A binder to this site on the DUF721 domain-containing protein from a Verrucomicrobiota bacterium faced a mixed chemical problem. The surface was largely helical, with aromatic and aliphatic side chains lying among both acids and bases, so an antibody Fv had to cover greasy groups without stranding charges away from water. Every structure and every effect on binding described here was a computational judgment from a modelled interface, not a measurement.

The target sequence was: MRLGLREGLHESEVIEAWSKIVGEFIAAHFAPVALREGILYVRVLQPALHYELEQISKIEILRKPKQRFGTKTIRDVRFRVG

The starting Fv was: VH: QVQLVQSGAEVKKPGASVKVSCKASGYTFTDYYMHWVRQAPGQGLEWMGYIDLDDGETKYHQNFKDRVTMTRDTSISTAYMELSRLRSDDTAVYYCARTNGTGVWDPAFAYWGQGTTVTVSS VL: DIVMSQSPSSLSASVGDRVTITCKSSQSVTYRGFGESFLAWYQQKPGKSPKLLIYWASTLQSGVPDRFSGSGSGTDFTLTISSLQPEDFATYYCQQGVSGSTFGQGTKLEIK

Folding the sequences together gives this model.
């Protein structure tokens, strides 16, 4: 049995249902890239992310995915520019 | 086919309480906030507050904070608004409304219940 | 509360007219660093629930005719109906969603 099968299913579900999970506003500004070892990698779609907005956005981006998949499955988010 | 179906009209005396229900269908109930908005006869729309249907967290407008309680029963996909110590100026149509998305940054009300008329005779 | 002030309070217009309704907020309804204003417009006909027309100041809700449009930013916003139809008789409300929610007092549109 592959150890990463359950994480791969959660990654696929997050990517395919992104806007329904996080809402239309977040989906217009951020795109999911990968889920690796509990870290959700998210691409920033706007030109720059101010530090204050980064912290507020991190909290809101994580809220529904943590509720849906559990805090052990998704525990943090990291931003990628470009 | 999102639907919000509210309980029927109520007639109350001053000092009583009213509890309005809002049964949701056609979507995952706990993914969204539910808002309550009222409209007195011939008047505009007045926001009362919201409940996060997942964890039950509420925020109430200051004008209602000491008299309103918003709750939900997730097993029957139903939200409730209870207003206590009713006054004649609480006579209004009460609406439940669902947001256009699941996040705090999606605050527009895309779906509305049909409204519940509450009449407080004094 | 963020106060939402609509103008005019009422107006009469003819089928085919271009109609504008304005909404002013007492504070900015935009989060800094994002371009969208959290401003929505609703149509309400007598005895009916409000219907969402526009959100994020200028985004048209699905199923709403494209004669409706929204514009503005910061504190000043406009709803435009480009060619008024008989079914557009209604009261129109703006709404901010940045801090709780607040509605404008409404604009009653009568069709001659």
């Amino acid at each position: 049995m592959r150890l990463g099968l359950r994480e791969g299913l959660h990654e696929s579900e997050v990517i395919e249902a992104w806007s329904k999970i996080v809402g239309e506003f977040i989906a217009a500004h951020f795109a999911p890239v990968a889920l690796r070892e509990g870290i959700l990698y998210v691409r920033v779609l706007q030109p720059a992310l101010h530090y204050e907005l980064e912290q507020i956005s991190k909290i809101e981006i994580l809220r529904k995915p943590k509720q849906r998949f559990g805090t052990k499955t998704i525990r943090d988010v990291r931003f990628r520019v470009g | 086919q999102v639907q919000l179906v509210q309980s029927g009209a109520e007639v109350k005396k001053p000092g009583a309480s009213v509890k309005v229900s809002c049964k949701a269908s056609g979507y995952t109930f706990t993914d969204y906030y539910m808002h309550w908005v009222r409209q007195a006869p011939g008047q505009g729309l007045e926001w009362m507050g919201y409940i996060d249907l997942d964890d039950g967290e509420t925020k109430y407008h200051q004008n209602f904070k000491d008299r309103v309680t918003m709750t939900r029963d997730t097993s029957i996909s139903t939200a409730y608004m209870e207003l206590s110590r009713l006054r004649s100026d609480d006579t209004a149509v009460y609406y439940c409304a669902r947001t256009n998305g699941t996040g705090v940054w999606d605050p527009a009300f895309a779906y509305w219940g049909q409204g519940t008329t509450v009449t407080v005779s004094s | 509360d963020i106060v939402m002030s609509q103008s005019p309070s009422s107006l009469s217009a003819s089928v085919g007219d271009r109609v504008t309704i304005t909404c002013k907020s007492s504070q900015s309804v935009t989060y800094r660093g994002f371009g969208e204003s959290f401003l929505a417009w609703y149509q309400q006909k007598p005895g009916k629930s409000p219907k969402l027309l526009i959100y994020w100041a200028s985004t048209l809700q699905s199923g709403v005719p494209d004669r409706f449009s929204g514009s503005g930013s910061g504190t000043d916003f406009t709803l435009t109906i480009s060619s008024l139809q008989p079914e557009d008789f209604a009261t129109y409300y703006c709404q901010q969603g940045v801090s709780g929610s607040t509605f404008g007092q409404g604009t009653k549109l009568e069709i001659k």

Residues are numbered sequentially along each chain rather than by an antibody scheme, and the binder's are labelled VH or VL.

The first candidate changed VL Val98 to Tyr, in CDR-L3, and was computed to be favorable. The starting Fv could not be placed reliably on the target, whereas the new tyrosine lay against target His50 and Leu53. A ring reaches farther than valine and may have given the loop a foothold. This became the working design.

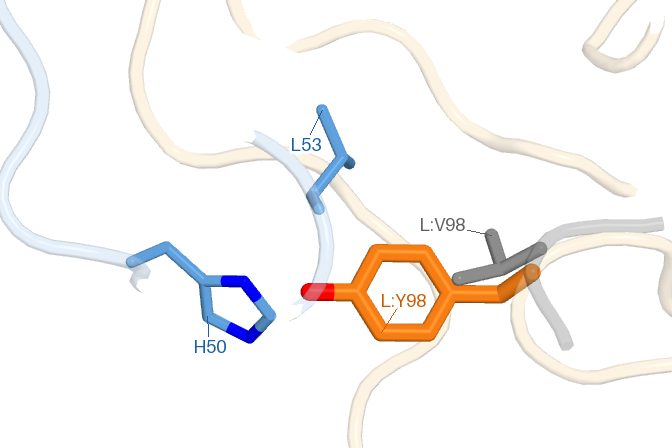
VL Val98 to Tyr beside target His50 and Leu53, with the old binder laid onto the new pose, the old side chain gray, the new one orange and target residues blue. These views use one predicted model apiece and draw its polar contacts as dashes; a bond that most other predictions lack is treated as absent in the text.

VH Asp55 to Ser, in CDR-H2, was computed to be unfavorable. The aspartate had formed a salt bridge with target Arg63 and rested against Gln67. With serine the complex had no dependable pose, probably because a short, neutral hydroxyl could not replace the charge pairing.

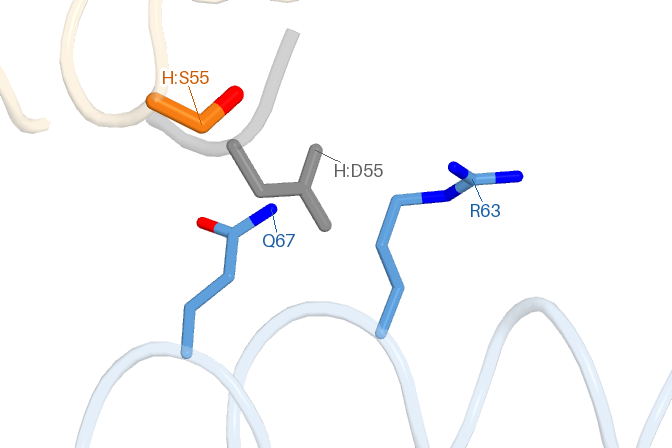
VH Asp55 to Ser, with target Arg63 and Gln67.

Pairing VH Glu57 to Asp with VH Gly103 to Asn was computed to be strongly unfavorable. The CDR-H2 glutamate had leaned on target Arg63, and the CDR-H3 glycine had just grazed target Val22 and Gly23. The candidate found no convincing placement. Shortening the acid may have cost reach, or asparagine may have disturbed a turn that needed glycine, but the effects could not be separated.

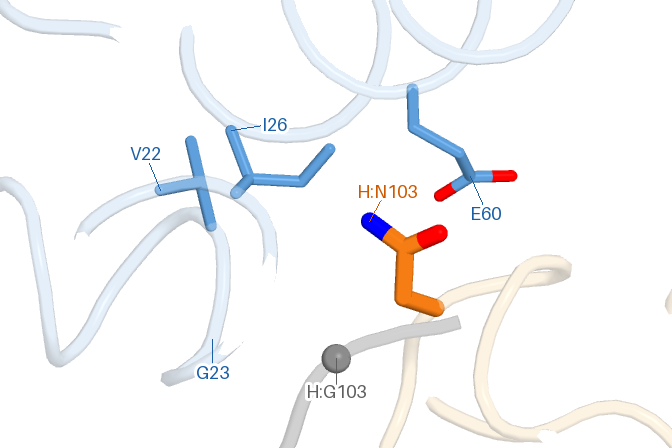
VH Gly103 to Asn, with target Val22, Gly23, Ile26 and Glu60.

In CDR-H3, VH Val104 to Tyr together with VH Asp106 to Tyr was also computed to be very unfavorable. The valine had sat against target Glu60, while the aspartate had only skimmed target Gly23, Glu24 and Phe25. Afterward the docking was uncertain, which suggested too little room for both rings.

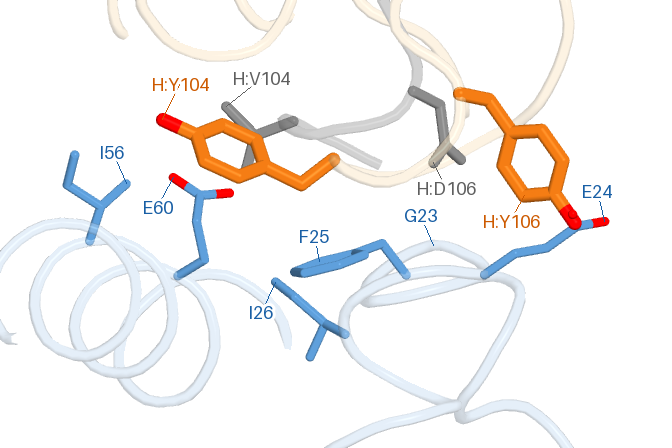
VH Val104 to Tyr and VH Asp106 to Tyr, laid onto the earlier design's pose near target Gly23, Glu24, Phe25 and Glu60.

The next candidate combined VH Glu57 to Leu with VH Asn100 to Arg and was computed to be strongly favorable. Leucine lay against target Arg63 as the glutamate had. In CDR-H3, where asparagine had lacked a steady partner, arginine formed a salt bridge with target Glu24. The pose shifted: VH Asp54 traded its packing on target Gln67 for a salt bridge with Lys64, and VH Trp105 settled against target Glu60 and Ile61. Target Glu60 lost a hydrogen bond from VH Tyr33 but was also relieved of the nearby negative charge of VH Asp52. Better charge matching plausibly explained the gain, though this comparison could not divide the credit. Both mutations were carried into the working design.

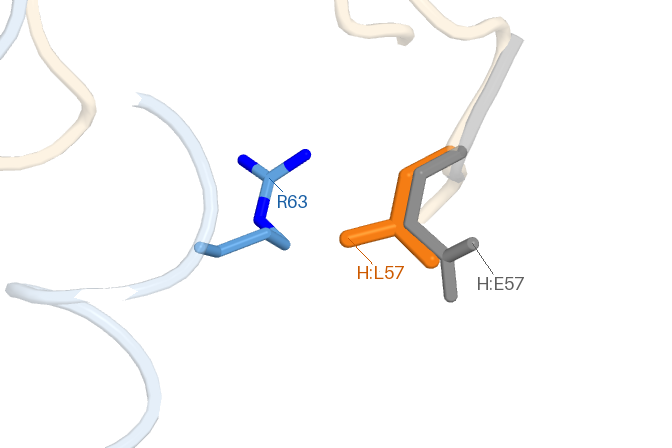
VH Glu57 to Leu beside target Arg63, with the old binder laid onto the new pose.

Changing VL Tyr31 to Arg, in CDR-L1, was computed to be highly unfavorable. The tyrosine had covered target Phe25, Gln55 and Ile56, and arginine instead paired with target Glu60. VH Trp105 moved off target Ile56 toward Ser57, and VH Asp54 lost its hydrogen bond to target Gln67. The new salt bridge apparently could not repay the loss of aromatic packing on a nonpolar patch.

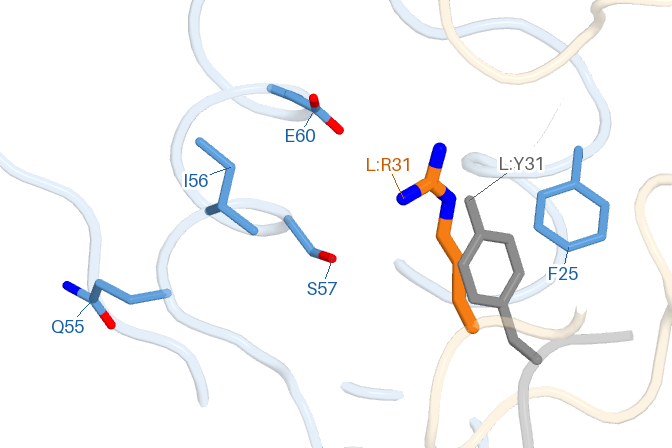
VL Tyr31 to Arg, with target Phe25, Gln55, Ile56, Ser57 and Glu60.

A candidate carrying VL Arg32 to Phe and VL Trp56 to Tyr was computed to be strongly unfavorable. The CDR-L1 arginine had made salt bridges with target Glu52 and Glu54 and a backbone hydrogen bond with Gln55, while phenylalanine found no lasting contact. In CDR-L2, the tryptophan had hydrogen-bonded to target Glu24 and lain on Phe25, which the smaller tyrosine merely brushed. Either loss could have mattered.

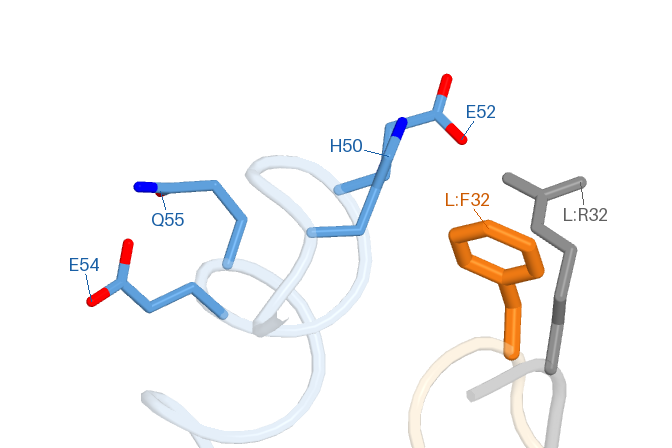
VL Arg32 to Phe, with target His50, Glu52, Glu54 and Gln55.

VL Phe34 to Leu, in CDR-L1, was computed to be unfavorable. The ring had nestled among target Phe25, His29, Phe30, Leu49 and Ile56. Leucine kept Phe25 and His29 but exchanged the rest for target Gln46 and Leu53, and the neighboring VL Tyr31 left target Gln55. Since leucine is also hydrophobic, the size and flat shape of the ring probably mattered.

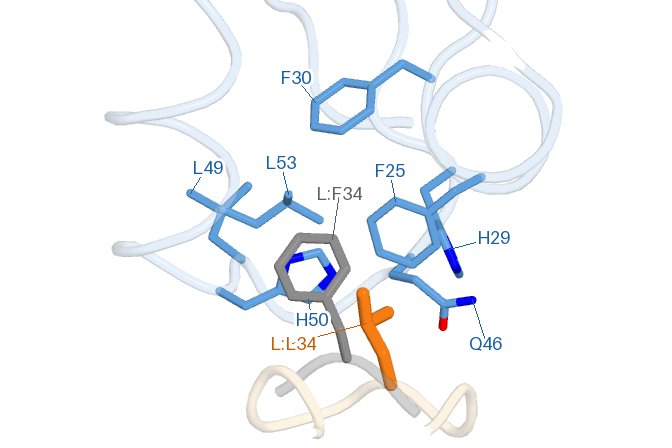
VL Phe34 to Leu, with target Phe25, His29, Phe30, Gln46, Leu49 and Leu53.

Mutating VH Arg100 to Tyr was computed to be unfavorable by a wide margin. The salt bridge with target Glu24 disappeared, and tyrosine held nothing consistently. The pose moved, separating VH Asp54 from target Lys64 and removing the packing of VH Trp105 on target Glu60. Because VH Leu57 was still present, this pointed to a contribution from the arginine itself.

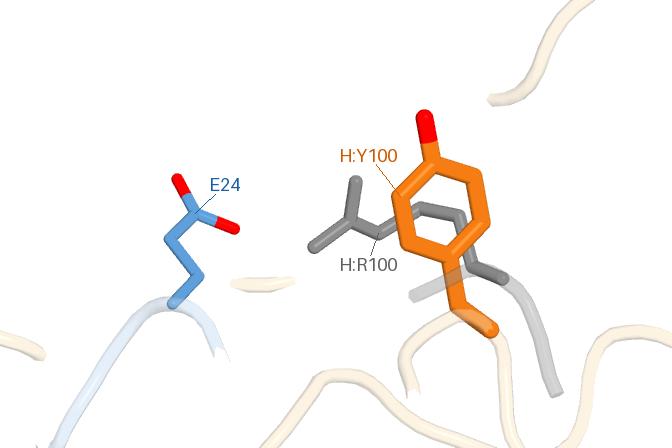
VH Arg100 to Tyr, with target Glu24.

Together, VH Asp52 to Glu and VL Glu36 to Met were computed to be very unfavorable. The CDR-H2 aspartate had bridged target Arg63 and Lys64, and the CDR-L1 glutamate had lain against target Phe25 and His29, hydrogen-bonding to the histidine. No trustworthy pose remained. The longer acid may have misplaced its charge, and methionine would be a poor hydrogen-bond partner, but neither mutation was examined alone.

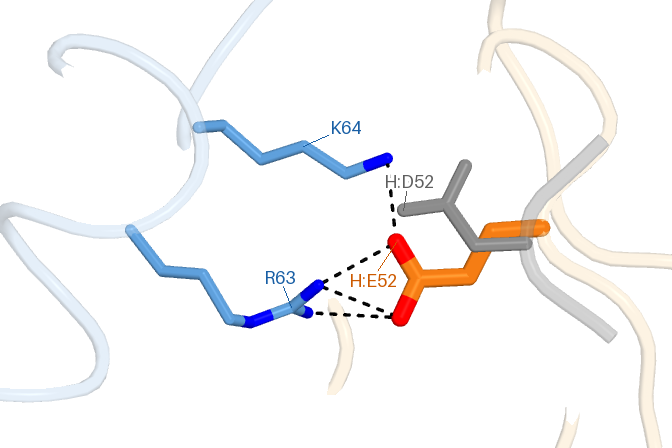
VH Asp52 to Glu, with target Arg63 and Lys64.

Returning VH Arg100 to Asn while changing VL Glu36 to Ala was computed to be strongly unfavorable. Asparagine gave up the salt bridge with target Glu24, and alanine still touched target Phe25 but no longer reached His29. VH Asp106 picked up a hydrogen bond to the backbone of target Glu24, while VH Asp54 lost its pairing with target Lys64. Each mutation removed a polar interaction, so both may have contributed.

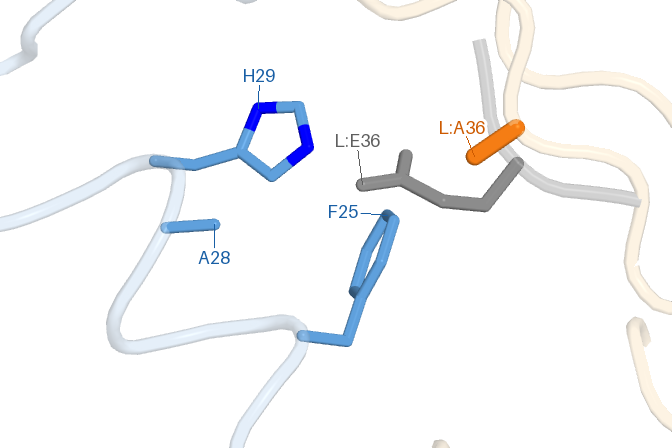
VL Glu36 to Ala, with target Phe25, Ala28 and His29.

With VH Arg100 to His, the computed effect was again highly unfavorable. Histidine, shorter and mostly uncharged at neutral pH, neither kept the bridge to target Glu24 nor found another stable partner. The pose changed, breaking the salt bridge from VH Asp54 to target Lys64 and bringing VH Asp52 back near the like charge of target Glu60. The position seemed to need arginine's combination of reach and positive charge.

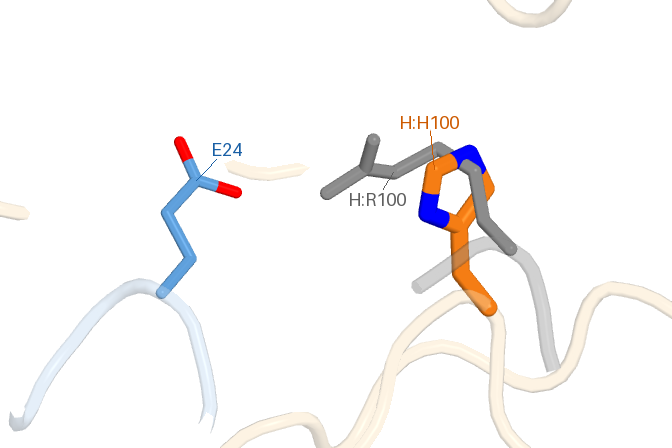
VH Arg100 to His, with target Glu24.

VH Thr102 to Asp, in CDR-H3, was computed to be strongly unfavorable. Threonine had rested on target Lys20 and hydrogen-bonded to its backbone, and the mutant could not be docked with confidence. An acid beside a lysine might look attractive, but if the threonine was donating to a backbone carbonyl, a carboxylate could not have done the same job.

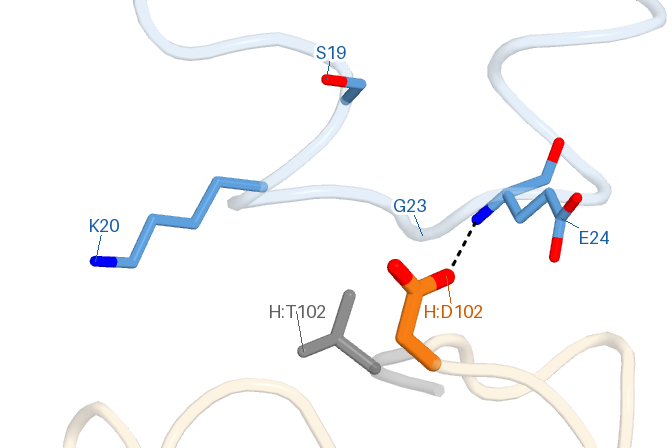
VH Thr102 to Asp, with target Ser19, Lys20, Gly23 and Glu24.

In CDR-H2, VH Asp54 to His was computed to be unfavorable. Histidine preserved the hydrogen bond to target Gln67 and added packing there, but the salt bridge with target Lys64 was gone. VH Trp105 also slipped off target Glu60 and Ile61. The negative charge thus appeared to supply something that hydrogen bonding alone did not.

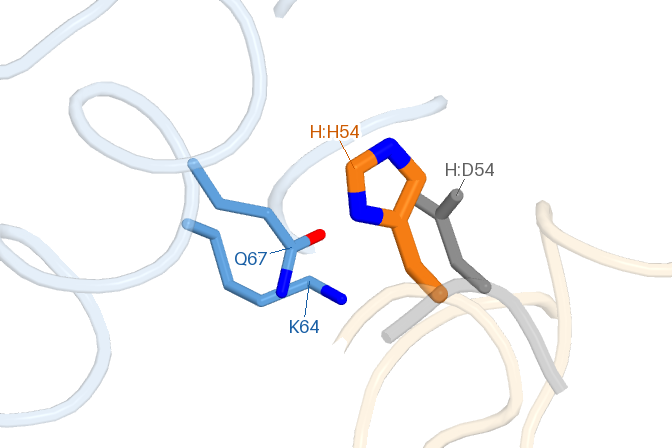
VH Asp54 to His, with target Lys64 and Gln67.

The candidate with VL Glu36 to Tyr was computed to be very unfavorable. Glutamate had fitted against target Phe25 and His29 with a hydrogen bond to the latter, and tyrosine left the pose undetermined. The rigid ring may have been too bulky, although there were no reliable new contacts to confirm that.

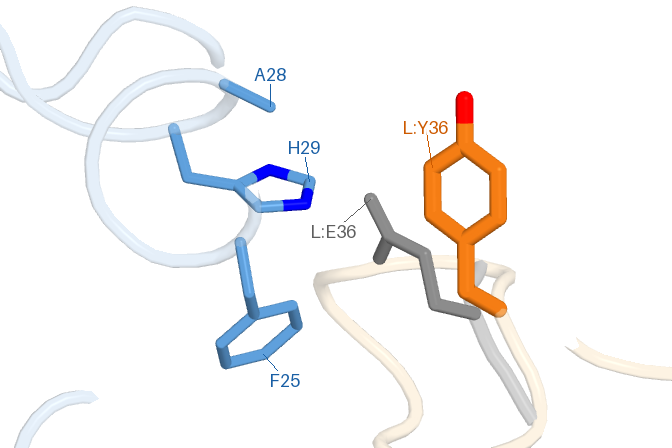
VL Glu36 to Tyr, laid onto the earlier design's pose near target Phe25, Ala28 and His29.

Combining VH Arg100 to Asn with VH Trp105 to Tyr was computed to be strongly unfavorable. The bridge to target Glu24 was lost and the pose shifted. The tryptophan had spanned target Phe25, Ile26, Ile56, Glu60 and Ile61, whereas tyrosine lay on Phe25, Leu53 and Ile56. The smaller ring probably covered this surface less well, but its share of the penalty was unclear, since other replacements of the arginine had been very costly by themselves.

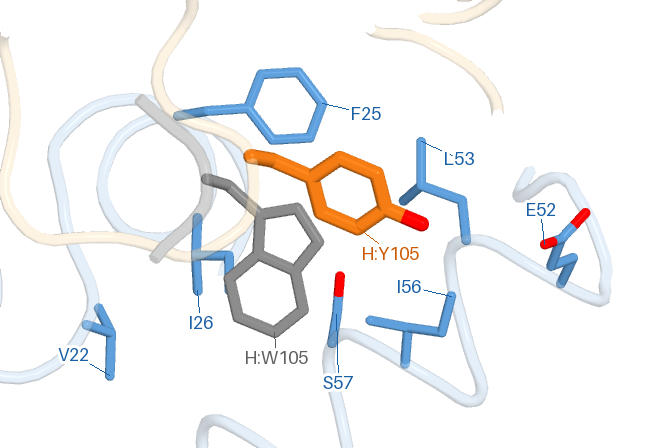
VH Trp105 to Tyr, with target Phe25, Ile26, Leu53 and Ile56.

VH Val104 to Ala, made alongside VL Phe34 to Val, was computed to be unfavorable. Alanine left target Glu60 and only grazed Val22. The new VL valine retained target Phe25, His29 and Leu49 and gained Gln46, but lost Phe30 and Ile56. VH Trp105 also came off target Ile56. Trimming both side chains likely loosened the packing, in unknown proportions.

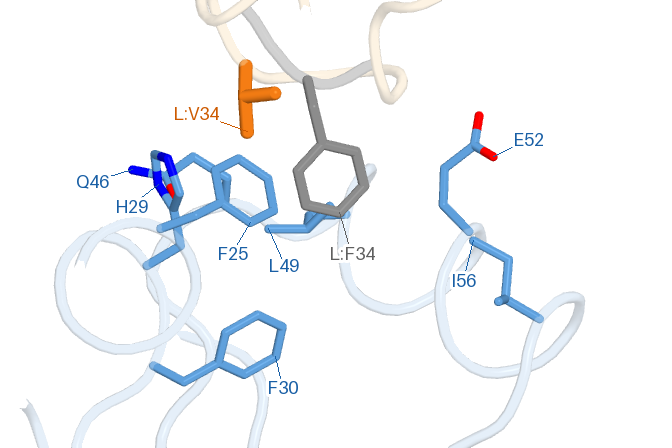
VL Phe34 to Val, with target Phe25, His29, Phe30, Gln46, Leu49 and Ile56.

Changing VH Asp31 to Lys, in CDR-H1, was computed to be highly unfavorable. The aspartate had lain against target Lys20 in a salt bridge, and the mutant had no well-defined placement. Reversing the charge presumably turned that attraction into repulsion.

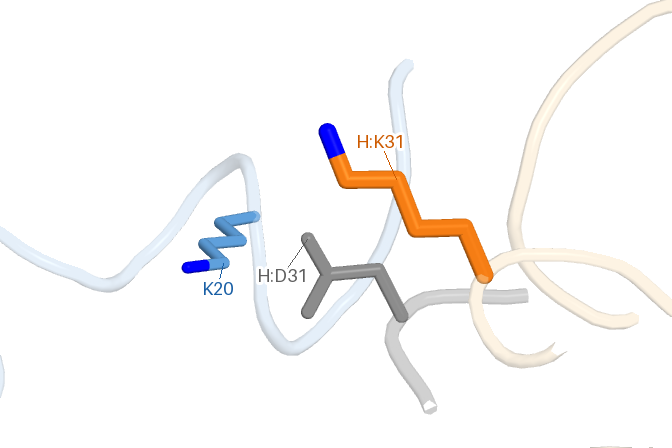
VH Asp31 to Lys, with target Lys20.

The best design overall therefore carried VL Val98 to Tyr, VH Glu57 to Leu and VH Asn100 to Arg. It was computed to be far more favorable than the start, with moderate confidence in its predicted interface.

Its sequence was: VH: QVQLVQSGAEVKKPGASVKVSCKASGYTFTDYYMHWVRQAPGQGLEWMGYIDLDDGLTKYHQNFKDRVTMTRDTSISTAYMELSRLRSDDTAVYYCARTRGTGVWDPAFAYWGQGTTVTVSS VL: DIVMSQSPSSLSASVGDRVTITCKSSQSVTYRGFGESFLAWYQQKPGKSPKLLIYWASTLQSGVPDRFSGSGSGTDFTLTISSLQPEDFATYYCQQGYSGSTFGQGTKLEIK

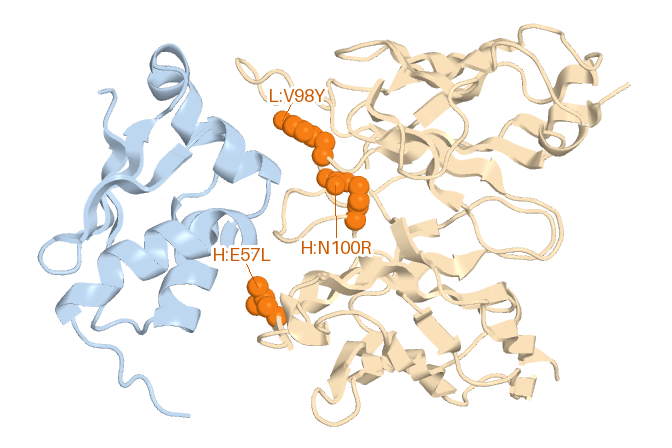
The whole final complex, with the target pale blue, the binder pale orange and the side chains that differ from the start as orange spheres.

Taken together, the predictions favored aromatic packing around target Phe25 and Ile56, flanked by matched charges. VL Tyr31 and VL Phe34 supplied rings whose value was supported by single mutations. VH Trp105 and VL Trp56 also covered Phe25, though each was changed only in combination. VL Tyr98 helped early but had no steady contact in the final model, and the contribution of VH Leu57 was never isolated.

Around that center, the predictions favored acids facing the target's bases: VH Asp31 at target Lys20, and VH Asp52, Asp54 and Asp55 at target Arg63 and Lys64. Long cationic side chains suited the target's acids, most clearly VH Arg100 at target Glu24 and probably VL Arg32 at target Glu52 and Glu54. VH Thr102 and VL Glu36 provided hydrogen bonds to the target's Lys20 backbone and His29, respectively. The models argued against neutralizing or reversing salt-bridged charges, shrinking the central rings, adding bulk at VL Glu36 or around VH Gly103, Val104 and Asp106, and trading the aromatic packing of VL Tyr31 for a new salt bridge.